Minibinder design against a Chloroflexota plasmid stabilization protein

The binder covered a strand surface of the target, a plasmid stabilization protein from unclassified Chloroflexota, where hydrophobic side chains were bordered by charged loops and a short, basic stretch of helix. The starting design had 74 residues, arranged as four helices and an acidic tail.

Target sequence: MSGGRYRVELAPAAQRQLRKLPPGVAAGLRGPILALALEPRPPGATKLETSDFWRIRIGDIRVIYAIDDADAIVIVLRVARRSESTYRRVP

Starting binder: NFWDLYKEMKKSKLFKEIFNDLKKVKNEKDAKKKFKETYKELKKTFPSSLLALIFFIALLEEYFGDDEFFDDEE

The two are predicted to dock like this:
Amino acid sequence: MSGGRYRVELAPAAQRQLRKLPPGVAAGLRGPILALALEPRPPGATKLETSDFWRIRIGDIRVIYAIDDADAIVIVLRVARRSESTYRRVP
Amino acid sequence: NFWDLYKEMKKSKLFKEIFNDLKKVKNEKDAKKKFKETYKELKKTFPSSLLALIFFIALLEEYFGDDEFFDDEE
């Protein structure tokens, strides 16, 4: 079965972003992020244009991560609210 | 370990050369395109996909920091 466990690592930006989130929000993300170790392509995961990169949404938060099947590793790159870049521009 | 390799890659001559080339790009759209092209080349250059991925993540972190590379998220 393709069910070997993946190791989940957090890139520096993802670690910083988790620390900036309200503690209750950050706590709510831990379960879904750790679940990627068992199923790196869960229902609702979106494959991004850049190969090997994926996105899941957990409420208002998007999680950007990469999958390397050969070494069974998931690297989380971003953990942020999806509207932040749009918000910076006010017409 | 994994993040020790990340740190060593950032000190390498190859990293500095590639990063300096990326910095020559004047606008965000062209930079993102150049990053995607660079990742394809890294996958051909490194002996493993994980090494290429770590190297690419190091480039993204150095160039964008907390800024968004993946802006097609809507």
């Amino acid at each position: 079965m393709s069910g070997g466990r993946y190791r989940v690592e957090l890139a520096p930006a993802a670690q910083r972003q988790l620390r900036k989130l309200p503690p209750g929000v950050a706590a709510g993300l831990r379960g879904p992020i750790l679940a990627l170790a068992l199923e790196p392509r869960p229902p609702g995961a979106t494959k991004l244009e850049t190969s090997d990169f994926w996105r899941i949404r957990i409420g208002d938060i998007r999680v950007i991560y990469a999958i390397d099947d050969a070494d069974a590793i998931v690297i989380v790159l971003r953990v942020a609210r999806r509207s932040e870049s749009t918000y910076r521009r006010v017409p | 370990n994994f993040w020790d390799l990340y740190k060593e890659m950032k000190k390498s001559k190859l990293f500095k050369e590639i990063f300096n080339d990326l910095k020559k790009v004047k606008n965000e759209k062209d930079a993102k395109k150049k990053f995607k092209e660079t990742y394809k080349e890294l996958k051909k250059t490194f002996p493993s996909s994980l090494l290429a991925l770590i190297f690419f993540i190091a480039l993204l972190e150095e160039y964008f920091g907390d800024d968004e590379f993946f802006d097609d998220e809507e």

All structures and binding outcomes here were predicted by computer, and none was measured. Each variant was built on the working design, the best so far, and compared with it. Residues belong to the binder unless marked as the target's.

Variant 1 combined F2Y, L53V and D66S. F2 had rested on target I73 and I75, L53 on target F53, A66 and I75, and D66 had formed salt bridges with target R16 and K20. The set was predicted to be harmless but no better, and was dropped. Y2 lay against target E9 and I73, V53 reached only target A66, and S66 had no stable partner, suggesting that those salt bridges were dispensable.

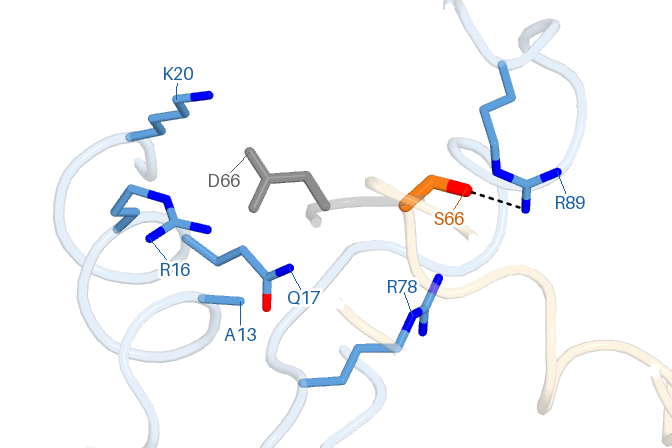
D66S near target R16, Q17 and K20, with the old side chain gray, the new one orange and target residues blue. Dashes in these pictures mark polar contacts in a single prediction; the discussion ignores those that don't recur across predictions.

Variant 2 introduced Y6R, F69L and F70Q. Y6 had touched target P12, F69 had grazed target T50, and F70 had sat among target L48, F53, I64 and L77. It came out behind in the prediction. R6 stayed on target P12, but L69 was unengaged, Q70 moved to target R89 and the binder repositioned. Polar glutamine may have suited the hydrophobic patch poorly.

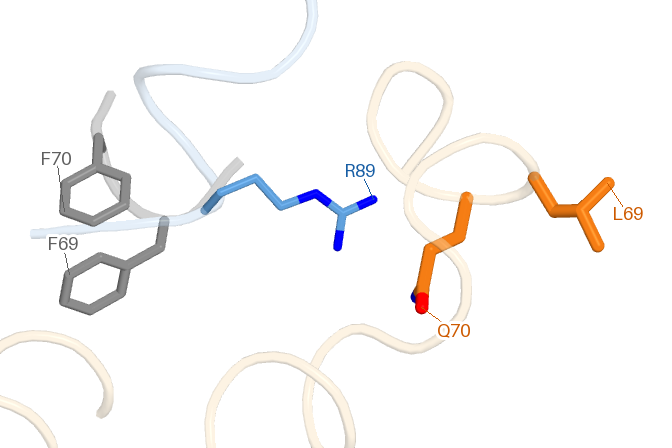
F70Q and F69L with target R89, the old binder overlaid on the new pose.

Variant 3 carried Y6D, K36E and D67R. Y6 had met target P12, K36 had paired with target E49, and the D67 backbone had hydrogen-bonded to target R78. The calculation was essentially indifferent, and the starting design stayed. D6 lost contact, while R67 kept the backbone bond and reached target P91. E36 faced a like charge, but in the altered pose K32 took over the bridge to target E49, perhaps compensating.

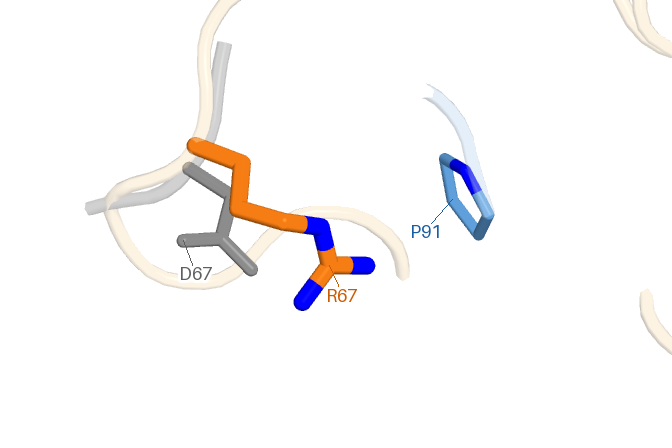
D67R beside target P91.

Variant 4 paired G65P with F70L. The G65 backbone had bonded to target R78, and F70 had occupied the hydrophobic patch. Predicted binding hardly changed, so neither was kept. P65 only brushed target R78, which bonded to the F64 backbone instead. L70 touched target T50, F53 and I64, so an aliphatic side chain appeared adequate there.

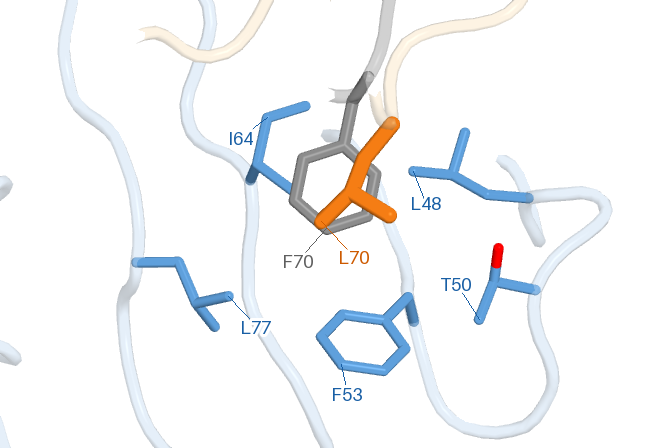
F70L among target L48, T50, F53, I64 and L77.

Variant 5 made L50D, F70G and E73A. L50 had lain against target D68, D71 and I73, F70 had covered the patch, and the E73 backbone had bonded to target R55. The predicted loss was large. The binder moved, with G70 and A73 unengaged, and D50 bridged to target R7 but sat close to target D71. Charge repulsion and lost hydrophobic contact were both plausible causes.

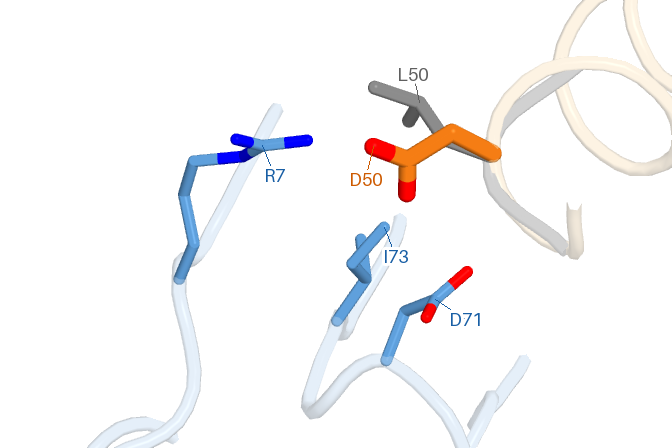
L50D with target R7, D71 and I73, the old binder overlaid on the new pose.

Variant 6 tested I57Y and E73M. I57 had contacted target I75 and L77, and E73 had made its backbone bond to target R55. The calculation disfavored the pair. Y57 retained only target L77, M73 skimmed target E49 and T50, and the binder was displaced. Tyrosine may have been too bulky against the strands.

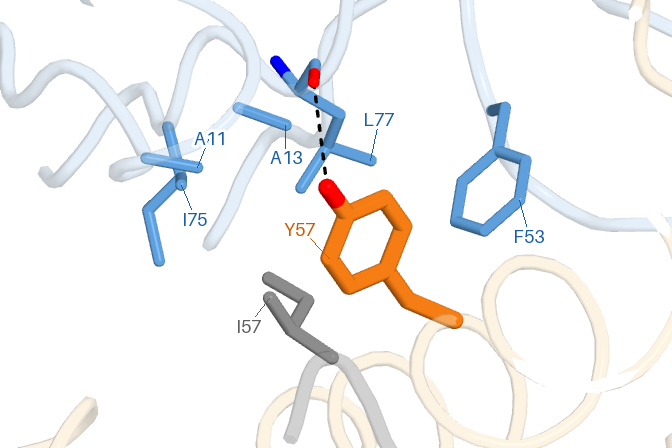
I57Y near target F53, I75 and L77.

Variant 7 joined E61D to F70Y. E61 had touched target P12 and A13, bonded to the latter's backbone and paired with target R16; F70 had filled the patch. The prediction stayed about level, and the pair was set aside. In a changed pose, the shorter D61 kept only the salt bridge and Y70 had no lasting contact. Leaving the patch was thus not always costly, for reasons the contacts did not reveal.

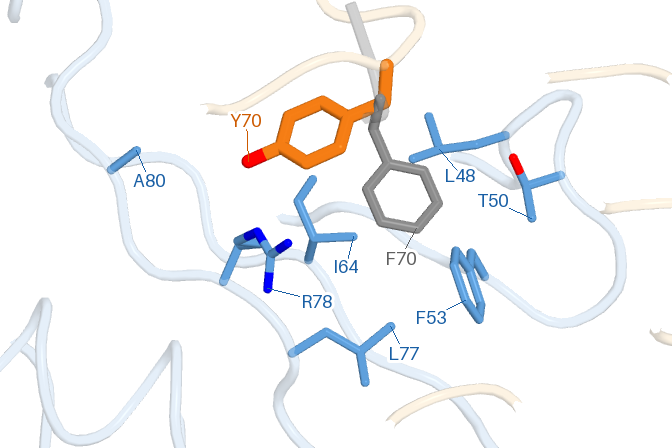
F70Y with target L48, F53, I64 and L77.

Variant 8 brought in D67E and D71P. D67 had bonded through its backbone to target R78, while D71 had no consistent partner. This variant came out ahead in the prediction and became the working design. E67 kept the bond and also reached target R88, P71 lay on target Y87, and F69 gained target I64 and L77. Longer reach and a stiffer tail may both have contributed.

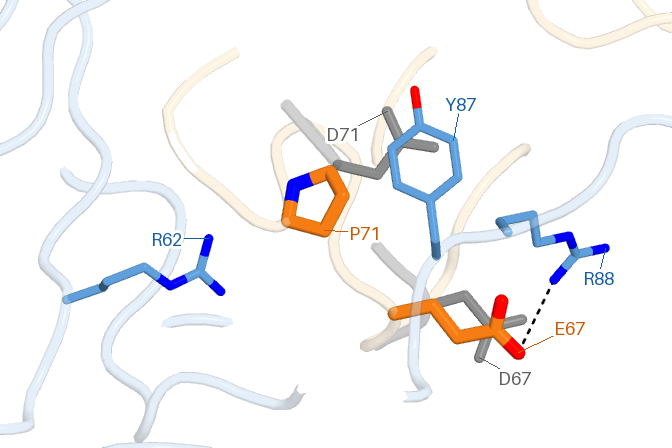
D67E and D71P with target R62, Y87 and R88.

Variant 9 combined L53V with D72G. L53 had spanned target F53, A66 and I75, and D72 had grazed target R55. A predicted gain followed, and both were carried forward. V53 touched only target A66 and G72 brushed target L48 and E49, while A31 gained target Y87 and Y39 gained target T50 and F53. L53V had brought no gain in variant 1, so glycine's flexibility or the new context may have mattered.

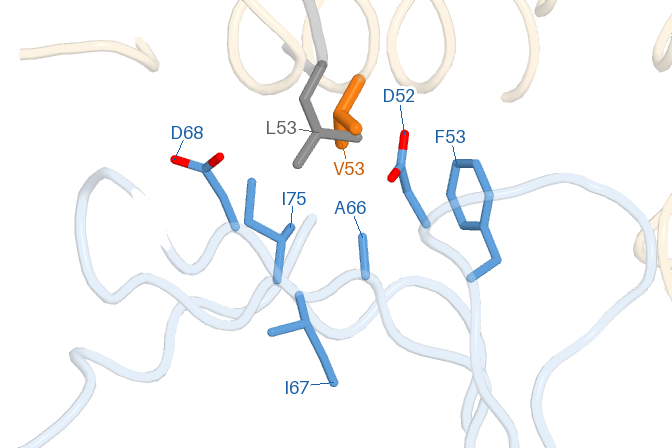
L53V near target F53, A66 and I75.

Variant 10 introduced L50Y and E68D. L50 had contacted target D68, D71 and I73; E68 had touched target A80 and bonded through its backbone to target R62. The pair was expected to hurt badly. Y50 made broader contact, including a hydrogen bond to target E9, but F2 and W3 lost that same residue. The D68 backbone switched to target S85. Tyrosine may have crowded the first helix, or the tail may have settled less well.

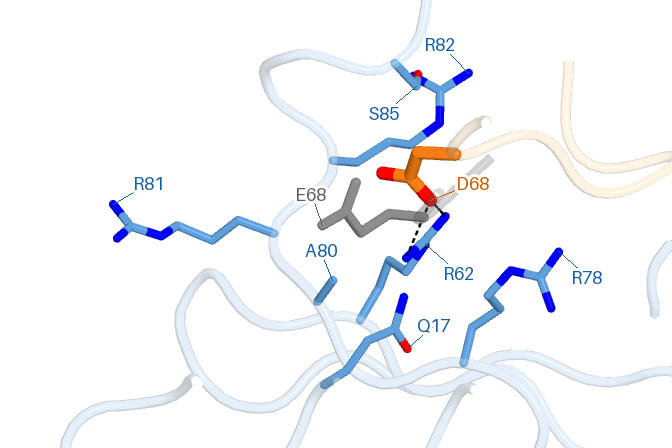
E68D with target R62, A80 and S85.

Variant 11 carried E28I, Y39H and E73Q. E28 had touched target Y87, and Y39 had covered target T50, D52 and F53, hydrogen-bonding to the aspartate. E73 by then lay on target I64 and bridged to target R55 and R62. The variant fell far behind in the prediction. The binder shifted, I28 lost contact, H39 kept only target D52, and Q73 touched target L48 with a backbone bond to target R55. Several weakened contacts probably added up.

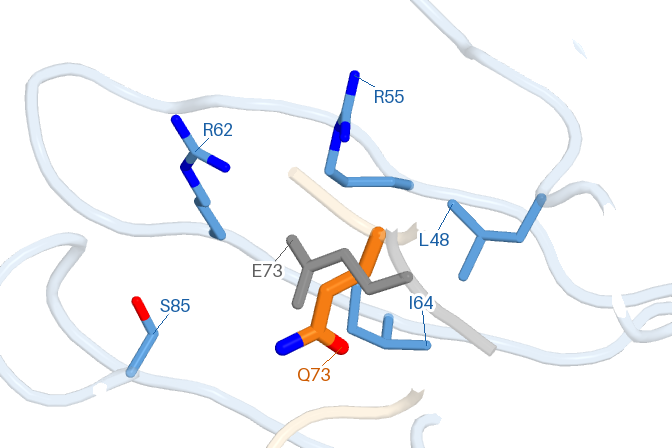
E73Q near target L48, R55 and R62.

Variant 12 made Y63F, E67I and E73K. Y63 had hydrogen-bonded to target Y87 and touched target R89, E67 had met target R78 and R88, and E73 had paired with target R55 and R62. The set was predicted to be harmful. F63, lacking the hydroxyl, made only glancing contact, I67 kept its backbone bond and touched target R89, and K73 turned to target E49. Lysine probably suited the arginine-rich site poorly.

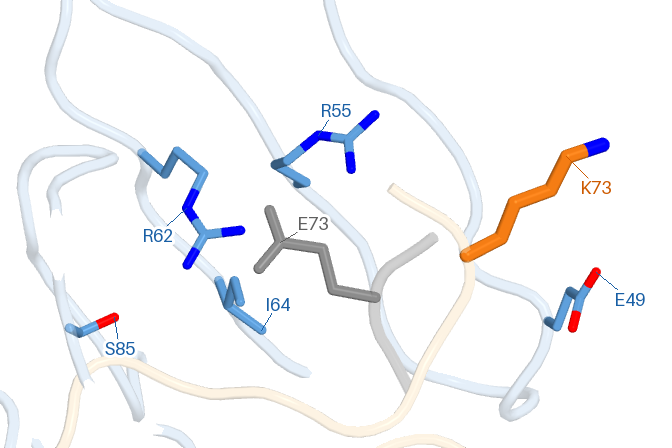
E73K with target E49, R55 and R62.

Variant 13 tested N1S, E68G and E74Q. N1 had been unengaged, E68 had met target R62 and A80, and E74 had skimmed target E49, R55 and R82. The calculation favored this set, which became the working design. S1 and Q74 made little or no contact, and G68 kept the backbone bond to target R62. New backbone bonds linked V25 to target R89 and Y63 to target V90. A more pliable, less acidic tail may have allowed this fit.

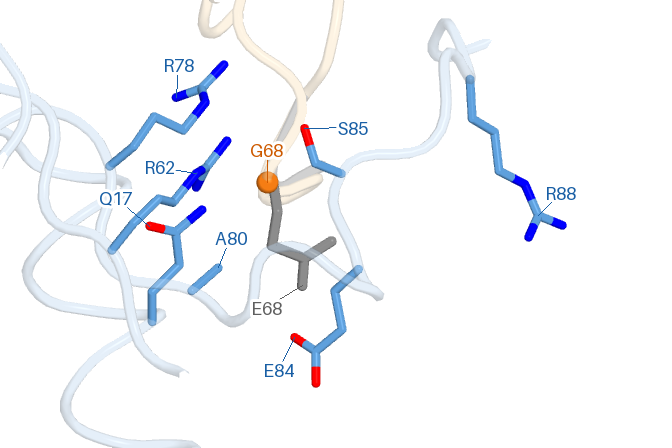
E68G near target R62, R78 and A80.

Variant 14 paired V25Q with E67D. The V25 backbone had bonded to target R89; E67 had touched target R88, with backbone bonds to target Q17 and R78. The result was a predicted loss. D67 bonded to target Q17 and bridged to target K20, but Q25 disengaged, and K23, E28 and A31 lost target R89 or Y87. A looser hold on the target's C-terminal loop was a likely reason.

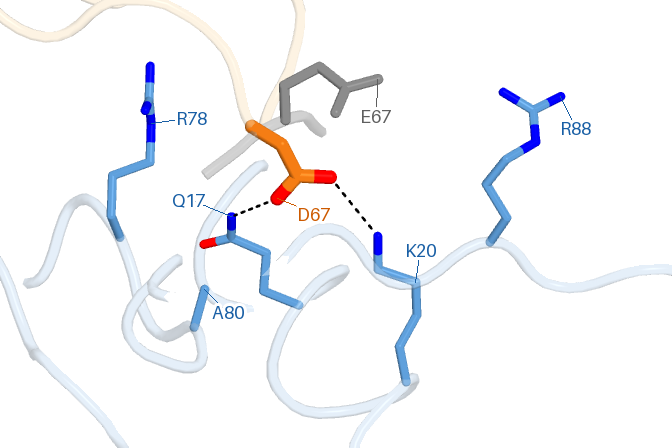
E67D with target Q17, K20, R78 and R88.

Variant 15 joined K23R to E73Q. The K23 backbone had bonded to target R89, and E73 had held target R55, R62 and I64. The pair was predicted to be harmless, without a gain, and was not adopted. R23 kept its bond, while Q73 found hydrogen bonds to target R78, R81 and S83. These apparently replaced the salt bridges, suggesting that E73Q alone did not explain variant 11.

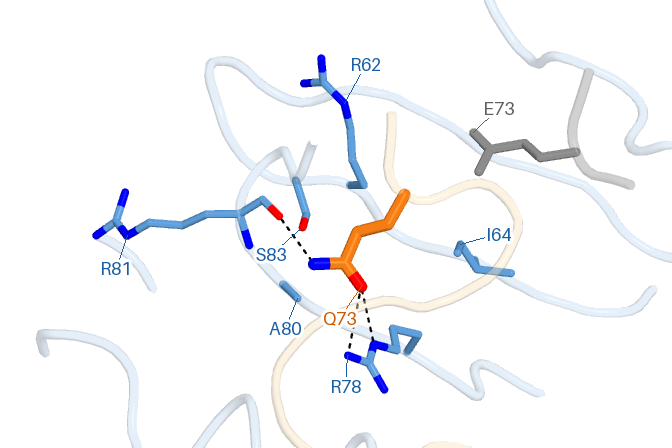
E73Q with target R62, R78, R81 and S83, the old binder overlaid on the new pose.

Variant 16 combined K36L and L60Q. K36 had paired with target E49, and L60 had lightly touched target L77 and R78. The calculation strongly disfavored it. L36 grazed target T50, Q60 had no partner, and K32 also lost target E49. Unlike in variant 3, neither lysine held that glutamate, though a polar residue at 60 could also have unsettled the binder's helix packing.

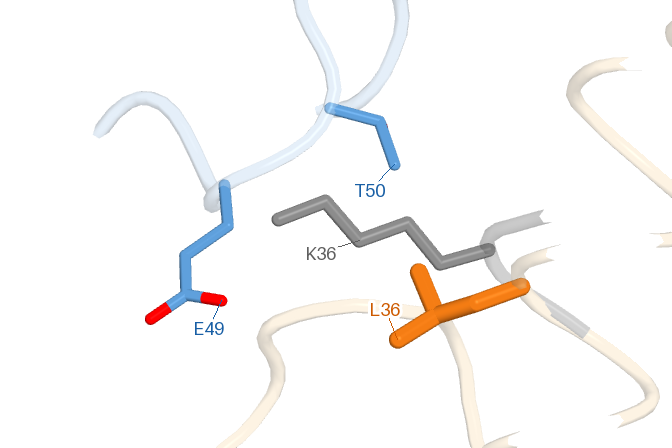
K36L beside target E49 and T50.

Variant 17 introduced Y39R and F69Y. Y39 had covered target T50, D52 and F53; F69 had rested on target S85, T86 and Y87, with a backbone bond to target R78. A large predicted loss resulted. R39 only brushed target S51 and D52, and Y69 moved to target S83 and S85, bonding to the target R88 backbone. Arginine apparently could not replace the ring at 39, though Y69 may have shared the blame.

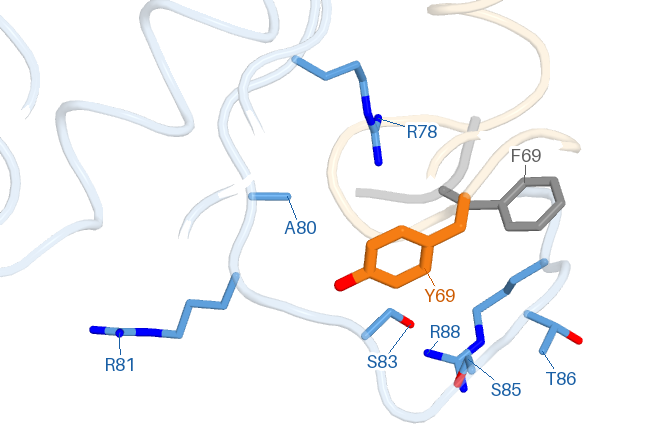
F69Y near target R78, S83, S85 and R88.

Variant 18 made F69I and E73A. F69 had lain along target S85 to Y87, and E73 had held target R55, R62 and I64. These were expected to hurt. I69 touched more of the target loop, but A73 kept only target I64, and Y39 lost target T50 and F53. Alanine, unlike glutamine, had no polar side chain to make up for the salt bridges, which may explain the decline.

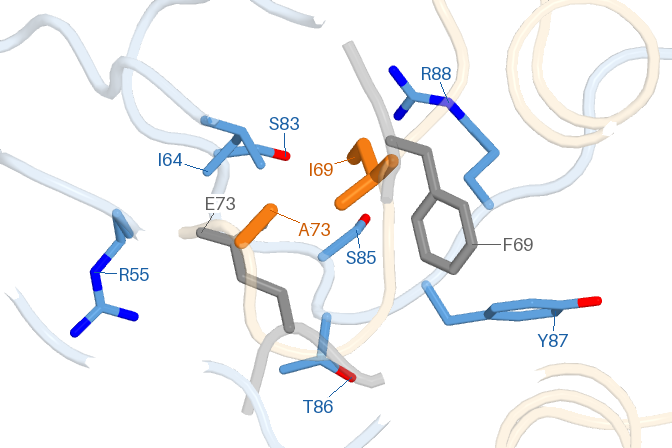
F69I and E73A with target R55, I64 and S85 to R88.

Variant 19 carried F56Q, F64Q and E73S. F56 had contacted target T50 and F53, F64 had touched target Y87, and E73 had bridged to target R55 and R62. It came out far behind in the prediction. Q56 kept only target F53, Q64 and S73 made marginal contact, and the repositioned binder lost its K23 and V25 bonds to target R89. Losing aromatic surface and charge pairing together was probably too much.

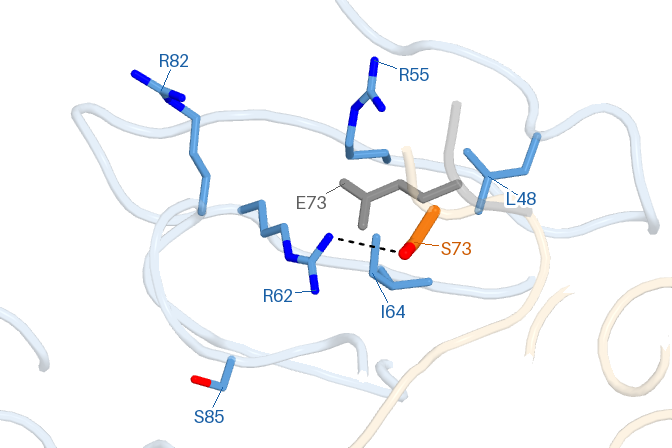
E73S near target R55, R62 and I64.

The best design was variant 13, with N1S, L53V, D67E, E68G, D71P, D72G and E74Q. Its interface was modelled with confidence, and it came out far ahead of the start in the prediction.

Final binder: SFWDLYKEMKKSKLFKEIFNDLKKVKNEKDAKKKFKETYKELKKTFPSSLLAVIFFIALLEEYFGDEGFFPGEQ

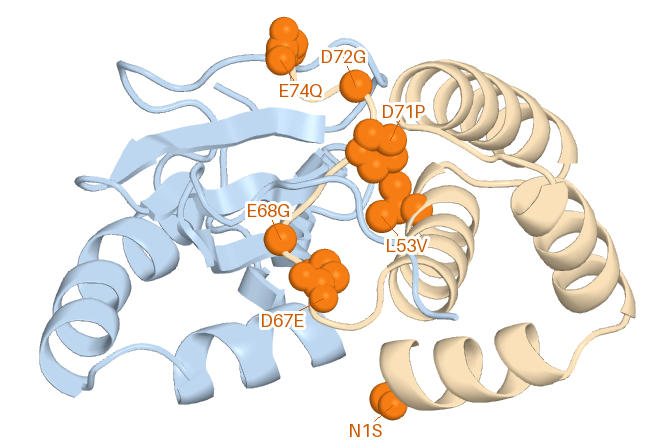
The final complex, with the target pale blue, the binder pale orange and side chains that differ from the start as orange spheres.

Since substitutions always came in groups, the preferences at single positions remained inferences. On the target's strands, the predictions favored aliphatic side chains: L50 on target I73, V53 on target A66 and I57 on target I75 and L77. They favored aromatic Y39 and F56 around target T50 and F53, and Y63, F64 and F69 around target Y87. F70 covered the neighboring hydrophobic patch, where leucine was tolerated.

At the rim, the predictions favored a lysine at 32 or 36 facing target E49, glutamate at 67, and glutamate at 73 facing target R55 and R62, with glutamine a possible alternative there. The gains came with proline at 71 and glycines at 68 and 72, in a tail that made several of its bonds through the backbone. The calculation disfavored variants with aspartate or tyrosine at 50, tyrosine at 57, histidine or arginine at 39, glutamine at 56, 60 or 64, any tested replacement of F69, or a small, hydrophobic or basic residue at 73.